Biochemist: The target is an anti-sigma factor antagonist: MTDKKNGTTKEKLTFERKEASKGFVVLSLIGDLDMWTLPLAKERINGLVQEGKVKIVLDLERMNYIDSSGLGFFIGSLKKLRDAGGDLILINLNAYIYGIFKLIQLQHIIQTYDSLEEASKHF

The starting binder is a nanobody: EVQLVESGGGLVQPGRSLTLSCAASGSTFSLYIMGWYRQAPGKQRELVAAIVEDLTYYADSVKGRFTISRDNAKNSIYLQMNSLRPEDTALYYCARNDLGINFGTYWGQGTQVTVSS

Modelled complex:
Amino acid sequence: MTDKKNGTTKEKLTFERKEASKGFVVLSLIGDLDMWTLPLAKERINGLVQEGKVKIVLDLERMNYIDSSGLGFFIGSLKKLRDAGGDLILINLNAYIYGIFKLIQLQHIIQTYDSLEEASKHF
Amino acid sequence: EVQLVESGGGLVQPGRSLTLSCAASGSTFSLYIMGWYRQAPGKQRELVAAIVEDLTYYADSVKGRFTISRDNAKNSIYLQMNSLRPEDTALYYCARNDLGINFGTYWGQGTQVTVSS
């Protein structure tokens, strides 16, 4: 899904959603997760929670860029989902994103796996 | 500048308990992960427990025995260590990993825990 409200502004973050199993949603984040795109990502998580979907896998294979706001989004989303009785799991971290996670040890706070199949075993 | 000061280490017998404290000073308003690391002689430094807001992580070797906690009013974190084993003997470090504009890790000086009969 693209946003063309501003003719000179290119799309920075898009989403693909799939139902993987009962109560289990996969949301792919494609593009940049930063202070400018953060509201879009927050709306998507809030929307899923309002639908009662609180077991969420984020697929990060196609993320190009992340800043501190984006990292805060992962932590905030994890807390929100766990408070609602669910959980957040990340999959397919590319080398760039995984490198950032390793620098700050975020992979120990938020479960990360190499595939959806592996992640599905931990809900 | 962030400064971290650990305390509470000592020599204890197996099966006993200790509480480590880490007092932080300096101003900050960014999100950060606080952690306890340990390094035994001849071993690599390892993460033992971490906390960000109320989310926690524990290494498998300490699950069920150690508890990390935070007191925001005192700007401090704690590590409650129960059922201590000789294998827990190490220099314990408090660390802070900032998620702010300048990614970075701040380390304390370490406090020694020795578990020996």

How does it sit?

Structural biologist: Every structure and binding effect here is computed, not measured. Numbering runs sequentially along each chain, without an antibody scheme. The nanobody covers a mostly hydrophobic, helical surface. Its CDR1 touches target I75 and L106, CDR2 meets I75, L78, K79, H108 and I109, and CDR3 rests on L71 and I104. Framework L47 also lies against target H108.

Biochemist: Is binding preserved in the D54Y variant?

Structural biologist: No, it's predicted to be reduced. In CDR2, D54 forms a salt bridge with target K79, although it also sits near the target's negative D83. Tyrosine gives up that charge, and the variant has no reliable placement on the target.

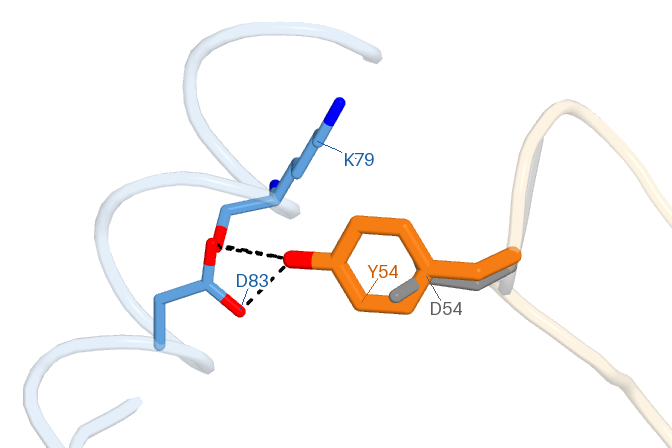
D54Y near target K79 and D83, with the old side chain gray, the new one orange and target residues blue. In every panel, a dashed line is a polar contact in that particular model; the text counts only contacts that most of the models share.

Biochemist: Is the D54K variant a stronger binder?

Structural biologist: No, it's modelled as far weaker, with an uncertain pose. Lysine could in principle pair with target D83, but trading the K79 salt bridge for repulsion probably matters more.

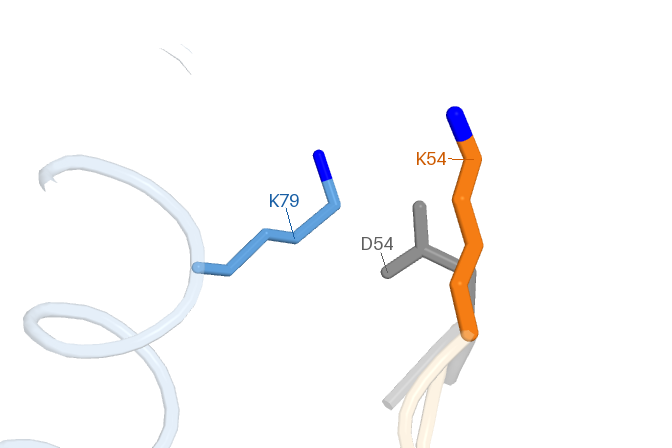
D54K beside target K79.

Biochemist: If the current lead acquires L55K, which way does binding move?

Structural biologist: Sharply downward, by prediction. L55 in CDR2 nestles against target L78, K79 and I109. No dependable pose emerges with lysine, which would presumably bring a positive charge against hydrophobic side chains and another lysine.

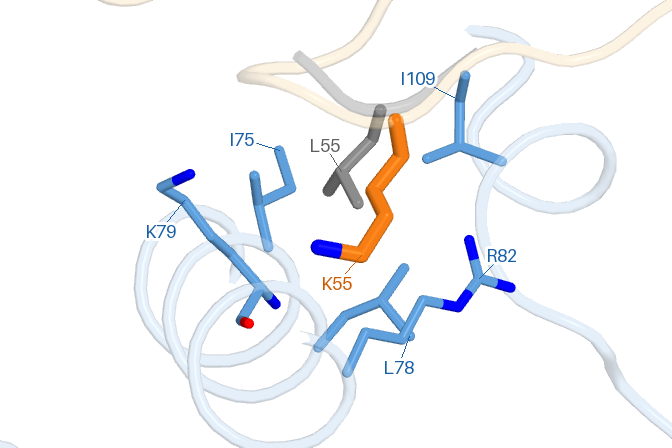
L55K laid onto the earlier pose, with target I75, L78, K79, R82 and I109.

Biochemist: Predict how L55T shifts affinity.

Structural biologist: Downward; computed affinity drops steeply, and the binding mode is unclear. Threonine is uncharged but short and polar, so it probably cannot span target L78 and I109 as leucine does.

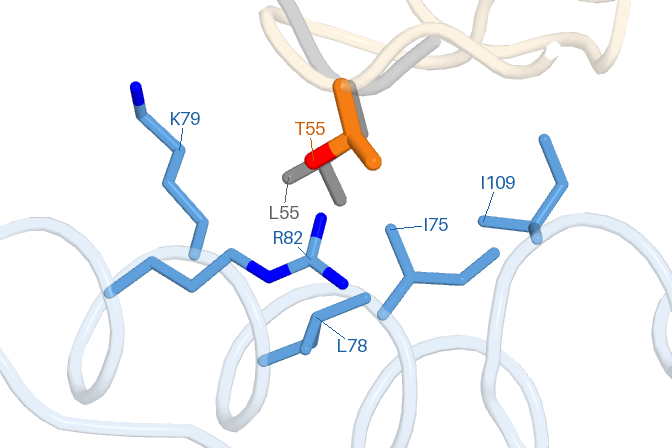
L55T overlaid on the earlier pose, among target I75, L78, K79, R82 and I109.

Biochemist: Would leaving D54V off a panel mean missing a better binder?

Structural biologist: No, predicted binding declines, and the variant cannot be placed with confidence. Valine removes any repulsion from target D83, but that apparently doesn't repay losing the bridge to K79.

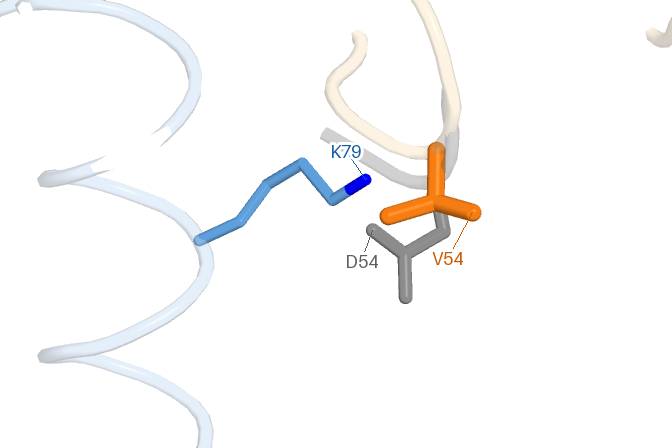
D54V next to target K79.

Biochemist: True or false: E53L changes binding very little.

Structural biologist: False; predicted binding improves greatly. The CDR2 glutamate only grazes target K79, whereas leucine lies against both I75 and K79. Lysine has a long hydrocarbon stem, so this spot probably rewards nonpolar contact more than an opposite charge. This variant becomes the current lead.

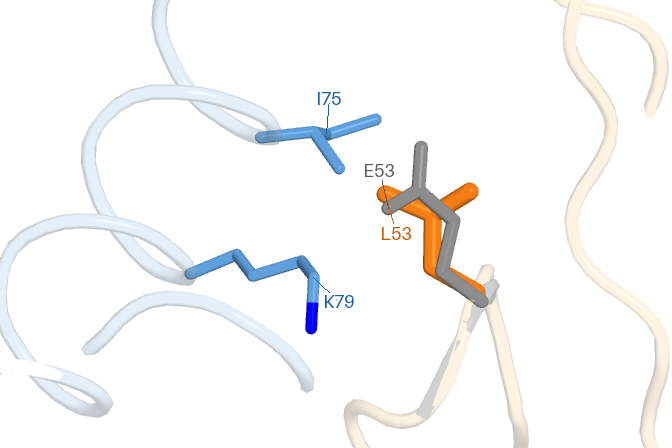
E53L with target I75 and K79.

Biochemist: Is binding preserved when that lead takes L99S?

Structural biologist: No, it's expected to fall heavily. L99 in CDR3 contacts target L71 and I104, while serine keeps only I104. Elsewhere, binder I33 gains target I104, but binder L31 loses I75. A small polar side chain seems unable to cover this hydrophobic patch.

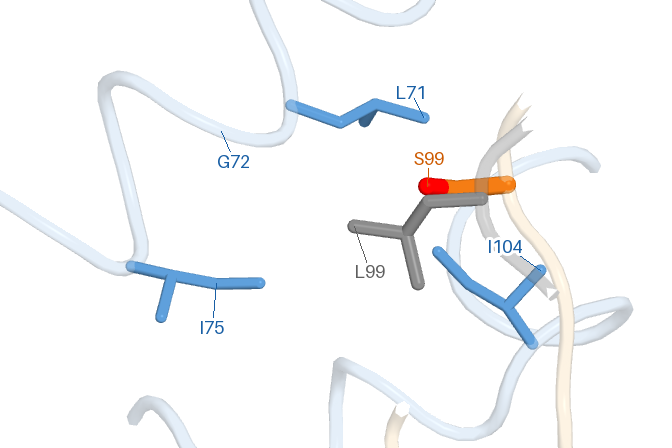
L99S among target L71, G72, I75 and I104.

Biochemist: Is the G100D variant a stronger binder?

Structural biologist: No, it's predicted to bind about as well, so the lead stands. Glycine and aspartate at this CDR3 position both just brush target S68, suggesting the added charge has little to interact with.

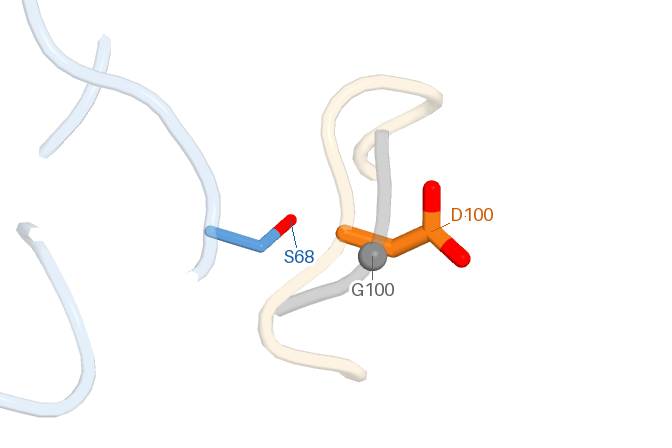
G100D near target S68.

Biochemist: Suppose the current lead acquires T105D. Where does binding go?

Structural biologist: Far downward in the prediction, with no trustworthy pose. T105 in CDR3 scarcely reaches target L103, so its contacts don't explain a loss that large. A charge near that leucine, or a disturbed loop, might contribute.

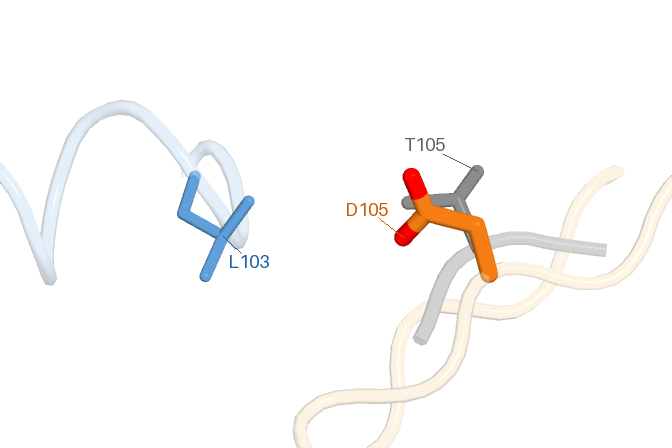
T105D beside target L103.

Biochemist: In which direction does L99E shift affinity?

Structural biologist: Downward; modelled affinity drops a long way, and the placement is uncertain. The binder's leucine covers target L71 and I104, neither of which can compensate a carboxylate for leaving water. As with serine, lost hydrophobic contact is a likely cause.

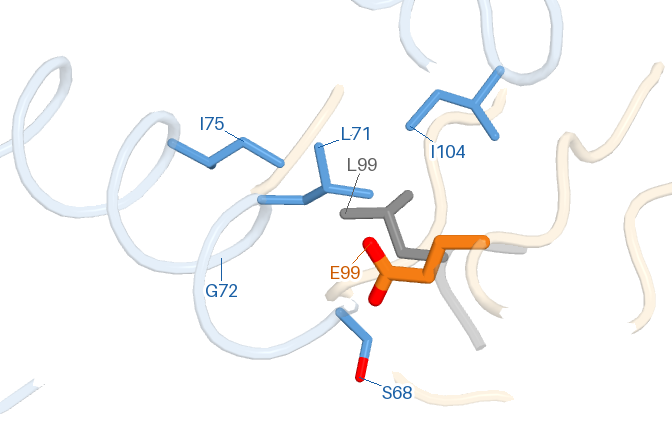
L99E laid onto the earlier pose, with target S68, L71, G72, I75 and I104.

Biochemist: Would skipping L55N mean missing a better binder?

Structural biologist: No, computed binding declines severely, leaving no clear pose. Asparagine is close to leucine in size, but its polar amide is probably a poor partner for target L78 and I109.

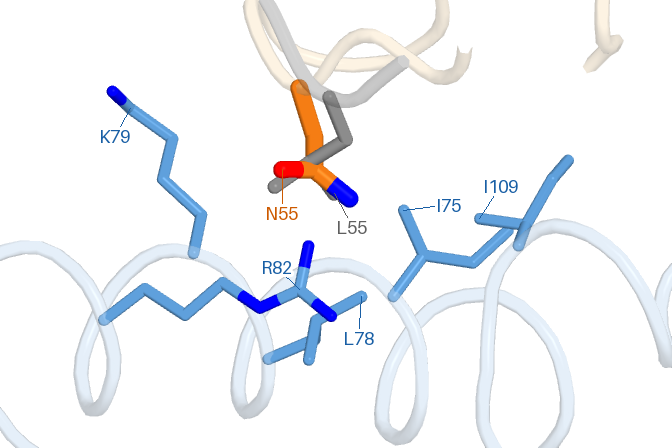
L55N among target I75, L78, K79, R82 and I109.

Biochemist: True or false: against the current lead, G100S changes binding very little.

Structural biologist: True, as modelled. Serine, like glycine, only skims target S68. Neighbouring binder L99 picks up target I75, but without a clear benefit, so the change isn't carried forward.

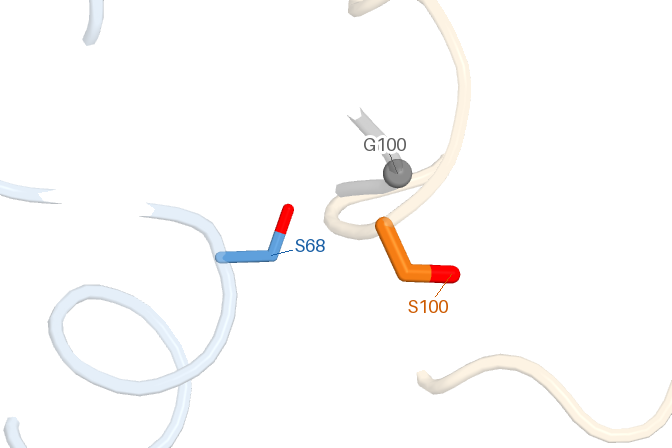
G100S next to target S68.

Biochemist: Does the L55W variant preserve binding?

Structural biologist: No, predicted binding is greatly reduced, and the pose is unreliable. Tryptophan is hydrophobic but probably too bulky for leucine's place against target L78, K79 and I109. Taken together, the changes here suggest that both shape and nonpolar character matter.

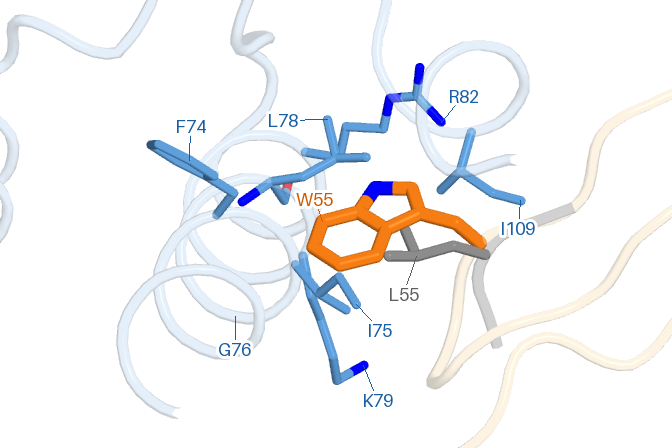
L55W overlaid on the earlier pose, with target residues including I75, L78, K79 and I109.

Biochemist: Does V52L make a stronger binder?

Structural biologist: No, it's expected to be much weaker, with no well-defined placement. V52 in CDR2 sits against target I75 and I109. Leucine is similarly hydrophobic but longer and differently branched, so I infer a tight fit.

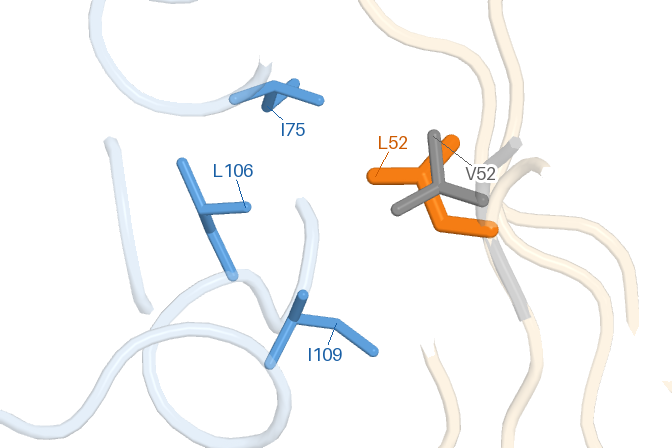
V52L with target I75, L106 and I109.

Biochemist: If the current lead acquires G104P, which way does binding move?

Structural biologist: Upward, by prediction. Neither residue at this CDR3 position keeps steady contact with the target, but adjacent binder F103 now reaches target L103. Proline restricts the backbone and may hold the loop in a useful shape. G104P joins E53L in the current lead.

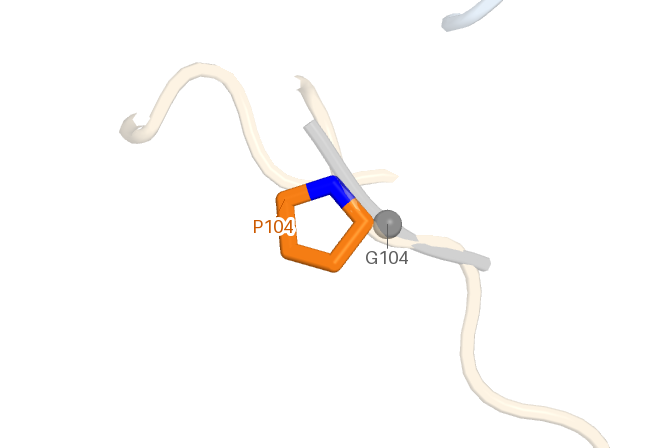
G104P, with no target residue close enough to be drawn.

Biochemist: Predict how M34E shifts affinity.

Structural biologist: Upward; computed affinity rises, and the change is kept. Neither methionine nor glutamate at this CDR1 position steadily touches the target, though binder I33 gains target I104. A loop adjustment is possible, but that contact also appears with L99S, so it doesn't settle the explanation.

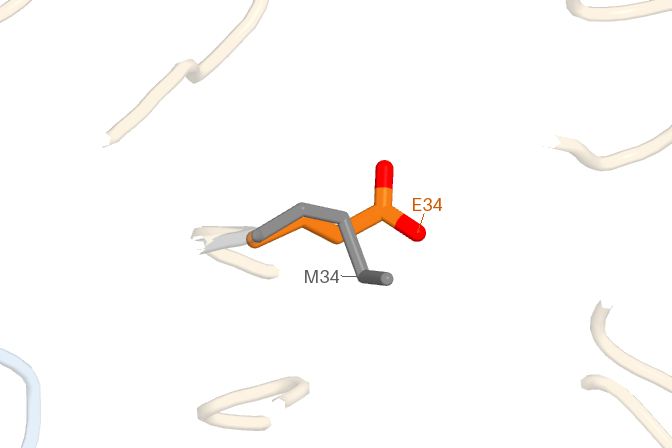
M34E, with no target residue near enough to show.

Biochemist: Which design comes out best overall?

Structural biologist: The one carrying M34E, E53L and G104P: EVQLVESGGGLVQPGRSLTLSCAASGSTFSLYIEGWYRQAPGKQRELVAAIVLDLTYYADSVKGRFTISRDNAKNSIYLQMNSLRPEDTALYYCARNDLGINFPTYWGQGTQVTVSS

It is predicted to bind far better than the start, with a confidently modelled interface. Binder F103 lies against target L71, I100, L103 and I104. Binder N97 hydrogen-bonds to the backbone of target L103, and the backbone of binder L99 to target S68.

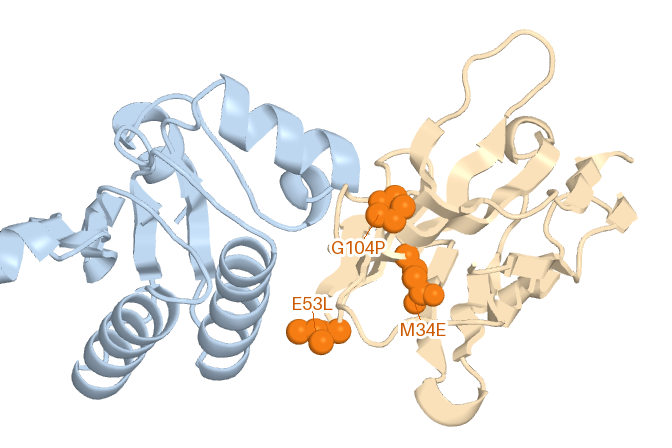
The whole final complex, with the target pale blue, the binder pale orange and the side chains of M34E, E53L and G104P as orange spheres.

Biochemist: So what does this target want from a binder?

Structural biologist: The predictions favor closely fitting hydrophobic side chains. In CDR2, that means V52, L53 and L55 against target I75, L78, K79 and I109, plus aspartate at binder 54 to pair with K79. In CDR3, L99 and F103 cover the patch around target L71 and I104. Proline at binder 104 and glutamate at 34 appear to help indirectly, while position 100 tolerates serine or aspartate. On the binder, the predictions argue against removing or reversing the charge at 54, putting polar or charged residues at 55 or 99, enlarging 52 or 55, and placing aspartate at 105.